Biochemist: A tryptophan sits among exposed phenylalanines on this target, a cold shock domain-containing protein from Sphingomonadales.

The target sequence is: MAHGSILWFDSARGFGFIRPDMGPKDVFMHASALVDGEADPLEPGVKVEFELVQAGDGRLTAQHVLLLEKPQGRKRAARR

The starting nanobody is: QLQLVESGGGLVQAGGSMRLSCAASGTGDIIEMGWHRQAPGKQRELVAKIIRDIPSYDDSVKGRFTISRDNTKNTVYLQMNSLKVEDTAVYYCAATVWDGTLRDYWGQGTQVTVSS

Structure prediction before any mutation:
Amino acid sequence: MAHGSILWFDSARGFGFIRPDMGPKDVFMHASALVDGEADPLEPGVKVEFELVQAGDGRLTAQHVLLLEKPQGRKRAARR
Amino acid sequence: QLQLVESGGGLVQAGGSMRLSCAASGTGDIIEMGWHRQAPGKQRELVAKIIRDIPSYDDSVKGRFTISRDNTKNTVYLQMNSLKVEDTAVYYCAATVWDGTLRDYWGQGTQVTVSS
Repeated sequence: MAHGSILWFDSARGFGFIRPDMGPKDVFMHASALVDGEADPLEPGVKVEFELVQAGDGRLTAQHVLLLEKPQGRKRAARR
Repeated sequence: QLQLVESGGGLVQAGGSMRLSCAASGTGDIIEMGWHRQAPGKQRELVAKIIRDIPSYDDSVKGRFTISRDNTKNTVYLQMNSLKVEDTAVYYCAATVWDGTLRDYWGQGTQVTVSS
């Protein structure tokens, strides 16, 4: 499992990118890769855990993306 | 920096089949390719798209149209079966590229005419 944060996600288009904690390239994420399919917004900076998959053409894709910080309004800090 | 060239349109009888092609040339990481259409007097609407290798379709074409991508990933196809007069439209290829910013590109369009 890898860790990173949401770089951006466009819910209307159904995809976005993760900035990994380790590694040279941002990782593509399709909406179908989200665990549980939560309706919560995927705002920039939200921490995630994911499986990193490399396609045969070298492109990086995230699978089984899990949000580590839920935007529930409890203790959610200002944007970082 | 990306050019899209559509081909394959034309005249076809209702119930027939037609295959559209869209070849992309240029640079950038193509995230999504797809087809939109605009019928006379109507707004342009999404028909089908493929995000990496994941297809999706407008409900009006499910089961009749198939979007696919070749192994070079620079060309997308729309196989249109069981065509109806209502499918008559200009079909536009579209692509989305990520290179630090999102950029959308459109082809010039190809006419599809379904006659009864």

How do they meet?

Structural biologist: All structures and binding changes here are computed, and none is confirmed by measurement. I number each chain sequentially, without an antibody scheme. The target's strands display W8, F15, F17, F28 and H30, flanked by R13 and R59. The nanobody covers these rings with I31 in CDR1, I51, R52 and I54 in CDR2, and W98 and L102 in CDR3, while its aspartates pair with the arginines. Each nanobody mutant is compared with the parent, meaning the best design so far.

Biochemist: What happens with K49→E + W98→M?

Structural biologist: K49 only grazes target A12 and R13, whereas W98 rests against L7, W8 and F17. The mutant ranks worse. It has no reliable modelled pose, so loss of the broad indole surface is only a possible cause.

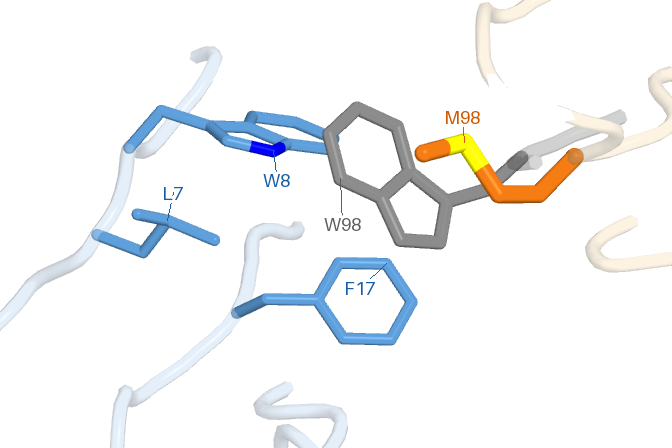
W98→M beside target L7, W8 and F17, with the old side chain gray, the new one orange and target residues blue. In every panel, a dashed line is a polar contact in that particular model; the text goes by what most predictions agree on, which may be fewer bonds.

Biochemist: And D29→S + I31→L?

Structural biologist: D29 forms a salt bridge with target R59, and I31 lies against F15, F17 and F28. The pair is predicted to diminish binding. The new contacts are uncertain, but serine gives up the charge and leucine branches differently, and either could matter.

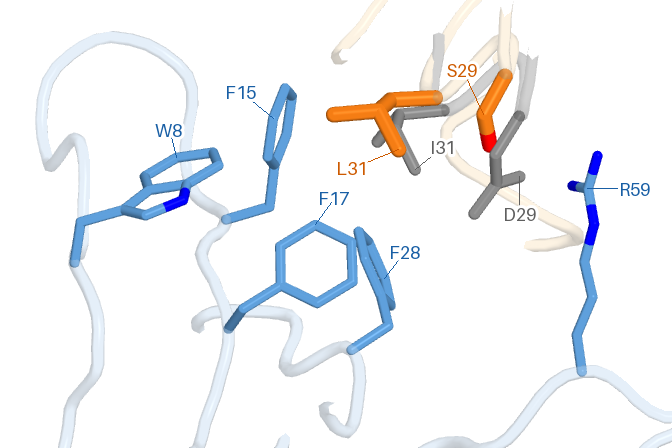
I31→L and D29→S with target W8, F15, F17, F28 and R59.

Biochemist: What about D29→N + I31→Y + D104→R?

Structural biologist: This alters the same two contacts, plus the salt bridge from D104 to target R13. It ranks far worse, with no dependable placement. Removing both acids and putting a positive charge near R13 probably hurts, whatever the tyrosine does.

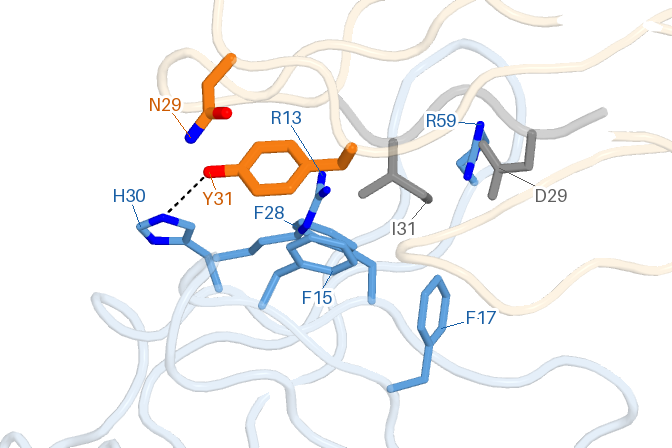
I31→Y and D29→N with target F15, F17, F28 and R59.

Biochemist: How does R52→G + T96→I fare?

Structural biologist: R52 leans on target F28 and R59, despite sharing the latter's charge, and T96 hydrogen-bonds to R13. The change is predicted to be neutral, so the parent stays. G52 just brushes target D57, I96 sits against R13, and the nanobody's framework R69 is no longer near target R59. Less repulsion may offset the lost contacts.

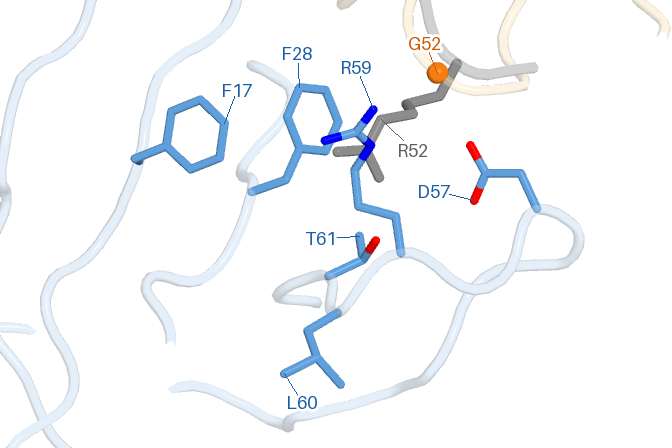
R52→G with target F28, D57 and R59.

Biochemist: What of T96→D + V97→T + W98→Y, all in CDR3?

Structural biologist: T96 bonds to target R13, V97 has no steady partner, and W98 covers L7, W8 and F17. This is expected to reduce affinity greatly. No trustworthy pose emerges to explain why, but offering R13 another acid is evidently not enough in this combination.

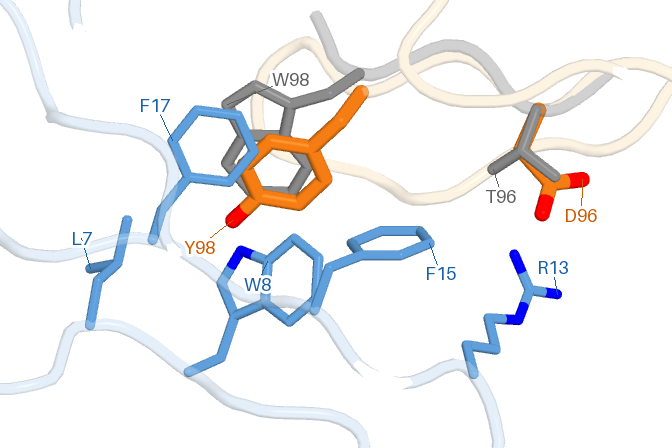
W98→Y and T96→D, overlaid on the parent's pose, with target L7, W8, R13 and F17.

Biochemist: And I31→T + R52→L?

Structural biologist: I31 touches target F15, F17 and F28, while R52 touches F28 and R59. The mutant ranks worse. T31 reaches the same rings, L52 keeps only F28, and nanobody R69 is no longer close to target R59. A smaller, more polar threonine may suit the phenylalanines less well, though the leucine could contribute.

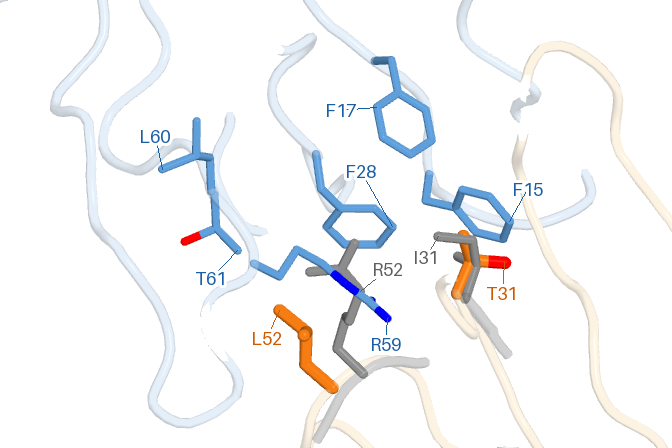
R52→L and I31→T with target F15, F17, F28 and R59.

Biochemist: What does R52→K + L102→N + D104→M do?

Structural biologist: R52 adjoins target F28 and R59, L102 contacts W8, and D104 pairs with R13. The set is predicted to be strongly deleterious, and its pose is unresolved. Lysine preserves the charge, so I suspect the polar amide beside W8 or the missing salt bridge.

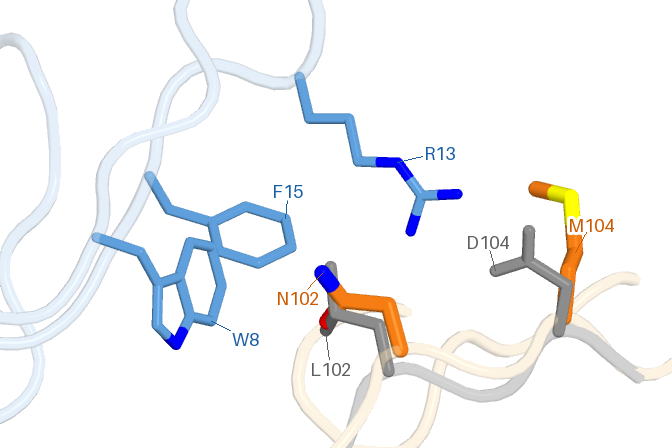
L102→N and D104→M, overlaid on the parent's pose, with target W8, R13 and F15.

Biochemist: How about W98→V + L102→M?

Structural biologist: Both original residues touch target W8, and W98 also reaches L7 and F17. The mutant ranks about the same and is not kept. V98 meets target W8, F15 and F17, M102 spans W8, R13 and F15, and nanobody E32 gains a salt bridge to R13. These contacts may compensate for the missing indole.

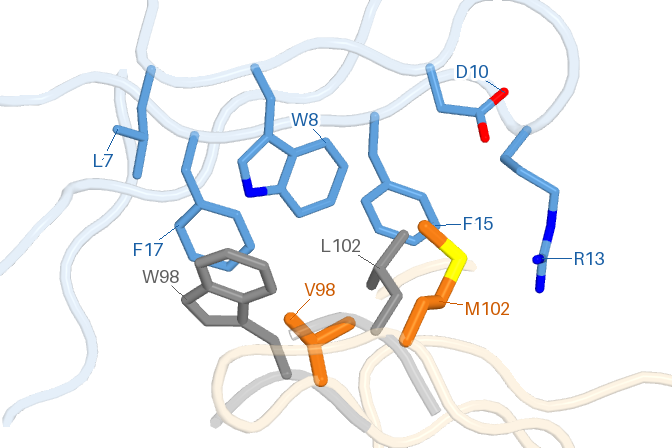
L102→M and W98→V with target W8, R13, F15 and F17.

Biochemist: And D29→Y + I51→V?

Structural biologist: D29 pairs with target R59, and I51 sits on F15, F28 and H30. Together the mutations are expected to reduce affinity. Without a credible pose I cannot separate them, although losing the acid beside R59 is a plausible cost.

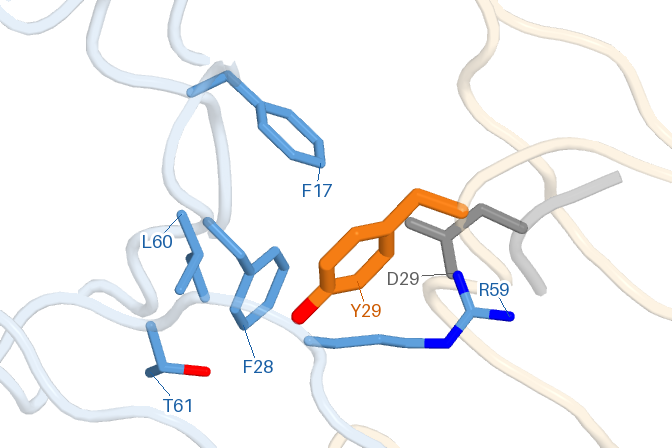
D29→Y with target F28, R59 and T61.

Biochemist: What comes of R52→D + T96→L?

Structural biologist: R52 lies against target F28 and R59, and T96 bonds to R13. The pair is predicted to diminish binding sharply, leaving the geometry uncertain. Charge alone would favor aspartate near R59, so perhaps it suits the neighboring F28 poorly, or leucine fits badly at 96.

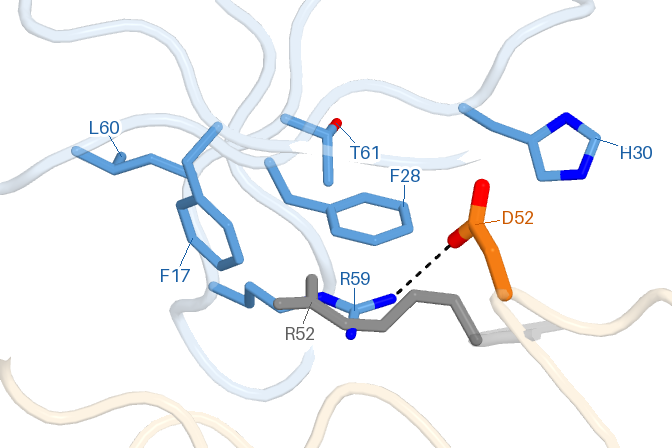
R52→D with target F28, H30, R59 and T61.

Biochemist: What about I30→N + I51→Y?

Structural biologist: I30 makes a backbone hydrogen bond to target R59, and I51 contacts target F15, F28 and H30. This ranks far worse and cannot be placed reliably. A backbone bond needs no particular side chain, so crowding by tyrosine is my guess, though asparagine could reshape CDR1.

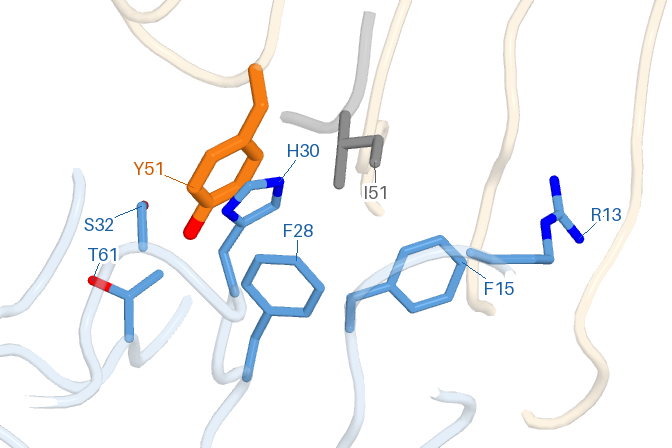
I51→Y with target F15, F28 and H30.

Biochemist: And T96→Q + W98→V?

Structural biologist: T96 bonds to target R13, and W98 covers L7, W8 and F17. The combination is predicted to be highly deleterious, with no settled pose. Since V98 is tolerated alongside M102, either glutamine fits poorly or the valine depends on that methionine.

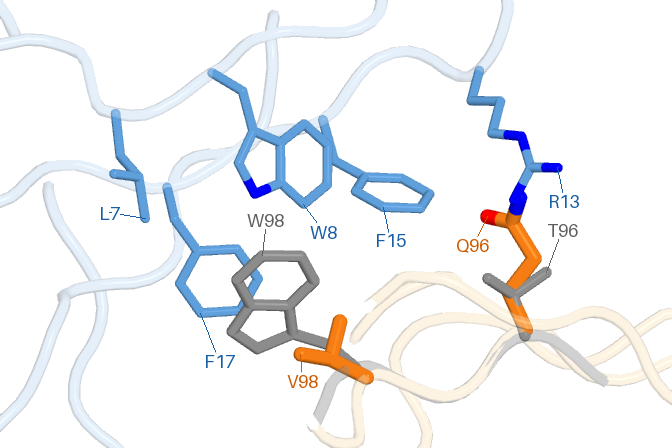
W98→V and T96→Q, overlaid on the parent's pose, with target L7, W8, R13 and F17.

Biochemist: How does I30→L + R52→W fare?

Structural biologist: I30 has its backbone bond to target R59, and R52 touches F28 and R59. The pair is predicted to boost binding, and this mutant becomes the parent. W52 lies against target F17, F28 and R59 and hydrogen-bonds to T61, while L30 has no steady contact. Nanobody E32 and D53 gain salt bridges to target R13 and R59, respectively. Its I31 reaches target W8, though its I51 leaves F28 and H30. Replacing a repelled cation with an indole probably helps, but the two mutations are not separated.

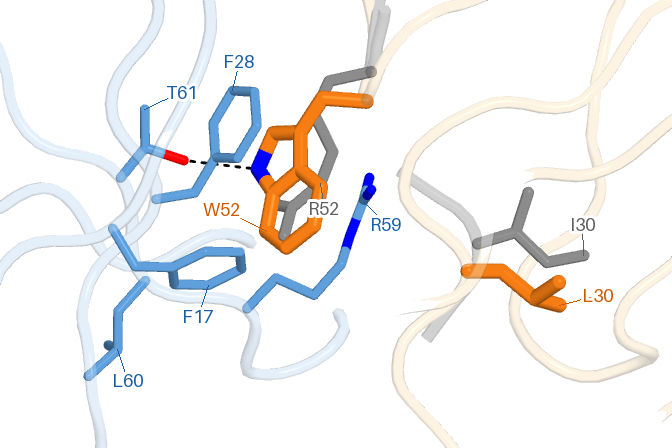
R52→W and I30→L with target F17, F28, R59 and T61.

Biochemist: From that parent, what does E32→D + W52→F do?

Structural biologist: E32 pairs with target R13, and W52 engages F17, F28, R59 and T61. The mutant is expected to reduce affinity substantially. Its arrangement is unclear, but aspartate has less reach and phenylalanine lacks the indole's hydrogen-bond donor, so both conservative swaps could carry a cost.

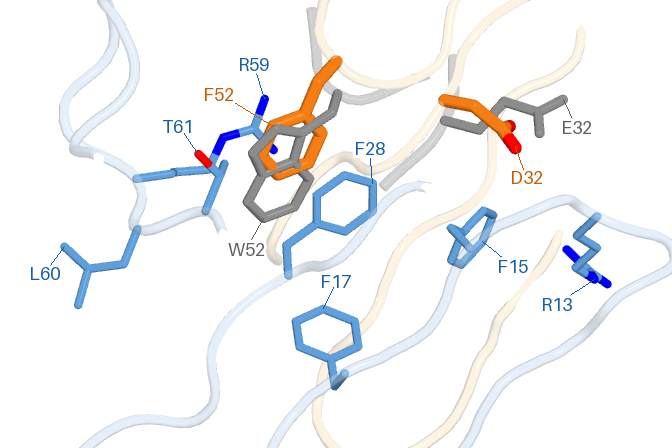
W52→F and E32→D with target R13, F17, F28, R59 and T61.

Biochemist: And D53→Y + I54→H + T96→K?

Structural biologist: D53 pairs with target R59, I54 touches H30, and T96 rests against and bonds to R13. This ranks far worse. Y53 only skims target A55, R59 and T61, H54 has no stable partner, and K96 puts positive charge against R13, which loses its bridge to nanobody D104. The electrostatic losses seem to outweigh a new hydrogen bond from nanobody N71 to target R59 and renewed contact between W98 and target L7.

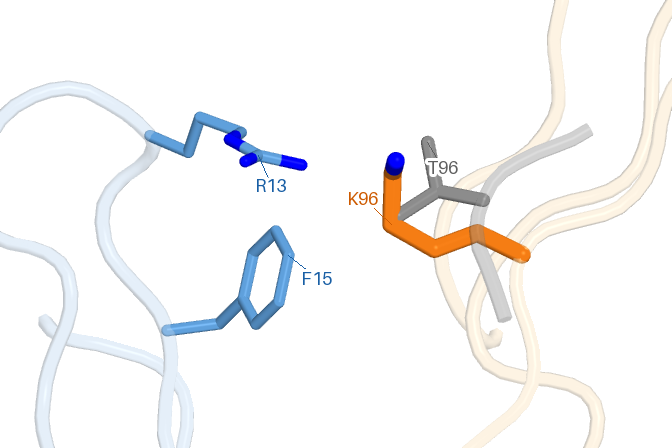
T96→K with target R13 and F15.

Biochemist: What about I31→R + D104→G?

Structural biologist: I31 now touches target W8, F15, F17 and F28, and D104 pairs with R13. The change is predicted to diminish binding severely, and no convincing pose results. Burying a charge among the rings while removing a salt bridge is a likely explanation.

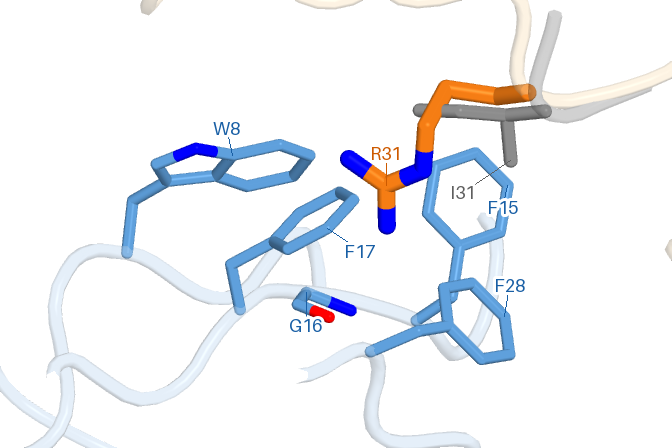
I31→R, overlaid on the parent's pose, with target W8, F15, F17 and F28.

Biochemist: And I31→W + I51→V + V97→T?

Structural biologist: I31 touches those same rings, I51 contacts only target F15, and V97 has no steady partner. The set is expected to enhance affinity and becomes the parent. W31 meets target F17, F28, R59 and T61, V51 reaches F15, F28 and H30, and T97 stays unengaged. Nanobody D29 and E32 settle against target R59 and F15, respectively, and L30 gains the backbone bond to R59. Meanwhile W52 loses target F17 and its bond to T61, and D53 loses its salt bridge. A larger residue at 31 with a smaller one at 51 may cover the rings better, though no mutation earns the credit alone.

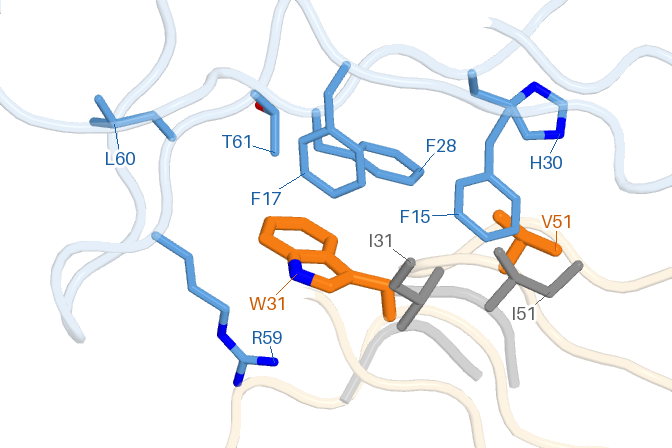
I31→W and I51→V with target F15, F17, F28, H30, R59 and T61.

Biochemist: What happens with E32→V + W52→P + T96→Q?

Structural biologist: E32 pairs with target R13 and touches F15, W52 contacts F28, A55, R59 and T61, and T96 bonds to R13. The mutant ranks far worse. V32 retains only target F15, P52 only F28, and Q96 hardly reaches R13 and F15. Nanobody L102 also loses target W8, and D104 its bridge to R13. Stripping R13 of its polar partners while removing the indole probably explains the drop.

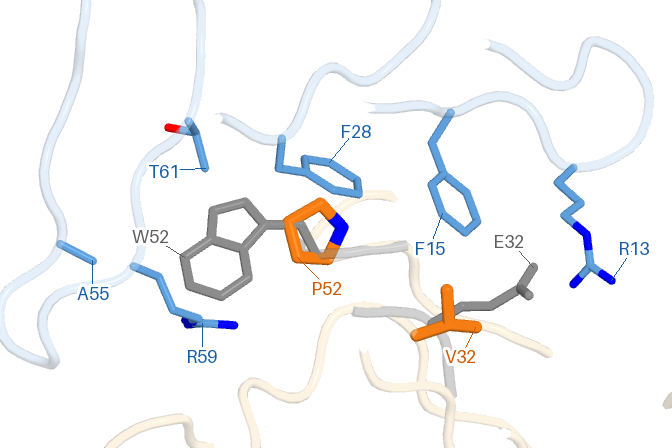
W52→P and E32→V with target R13, F15, F28, A55, R59 and T61.

Biochemist: How about G28→L + L30→I?

Structural biologist: G28 has no steady contact, and L30 bonds through its backbone to target R59. The pair is predicted to be beneficial and is carried forward. L28 remains unengaged, the restored I30 keeps the backbone bond, and W31 loses target T61. These contacts do not explain the gain, although replacing glycine might stiffen CDR1.

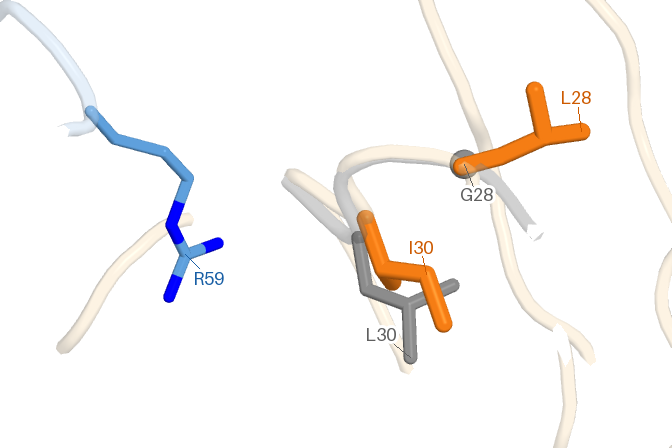
L30→I and G28→L with target R59.

Biochemist: Which design is best overall?

Structural biologist: That one, which ranks far better than the start and has a confidently predicted interface. It carries G28→L + I31→W + I51→V + R52→W + V97→T.

Its sequence is: QLQLVESGGGLVQAGGSMRLSCAASGTLDIWEMGWHRQAPGKQRELVAKIVWDIPSYDDSVKGRFTISRDNTKNTVYLQMNSLKVEDTAVYYCAATTWDGTLRDYWGQGTQVTVSS

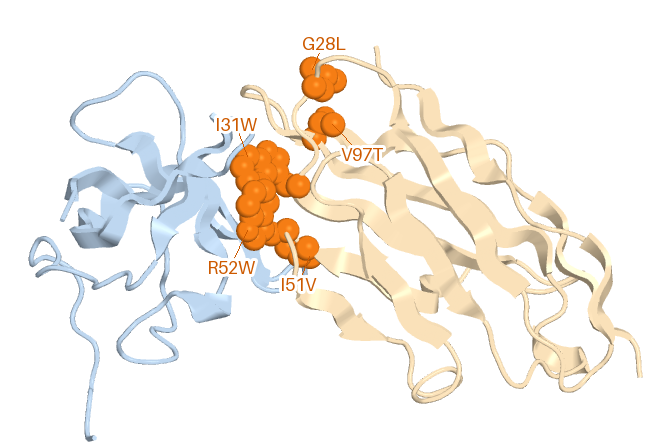
The final complex, with the target pale blue, the nanobody pale orange and side chains that differ from the start as orange spheres.

Biochemist: So what does this target want from a binder?

Structural biologist: The predictions favor a hydrophobic cover for its aromatic strands. Nanobody tryptophans at 31 and 52 meet target F28 and R59, a compact aliphatic residue at 51 fits against F15, F28 and H30, and W98 and L102 cover target W8, where a valine and methionine pair does about as well in the starting design. At the edges, they favor the nanobody acids E32 and D104, with T96, around target R13, and D29 and the backbone of residue 30 beside target R59.

They disfavor removing those acids, bringing positive charge toward target R13, or putting small polar or charged side chains on the rings. At nanobody position 96, isoleucine, beta-branched like threonine, is the only replacement seen in a tolerated mutant. Because every mutant combines mutations, these preferences are inferences, but together they favor a closely fitted hydrophobic center with acidic partners for the flanking arginines.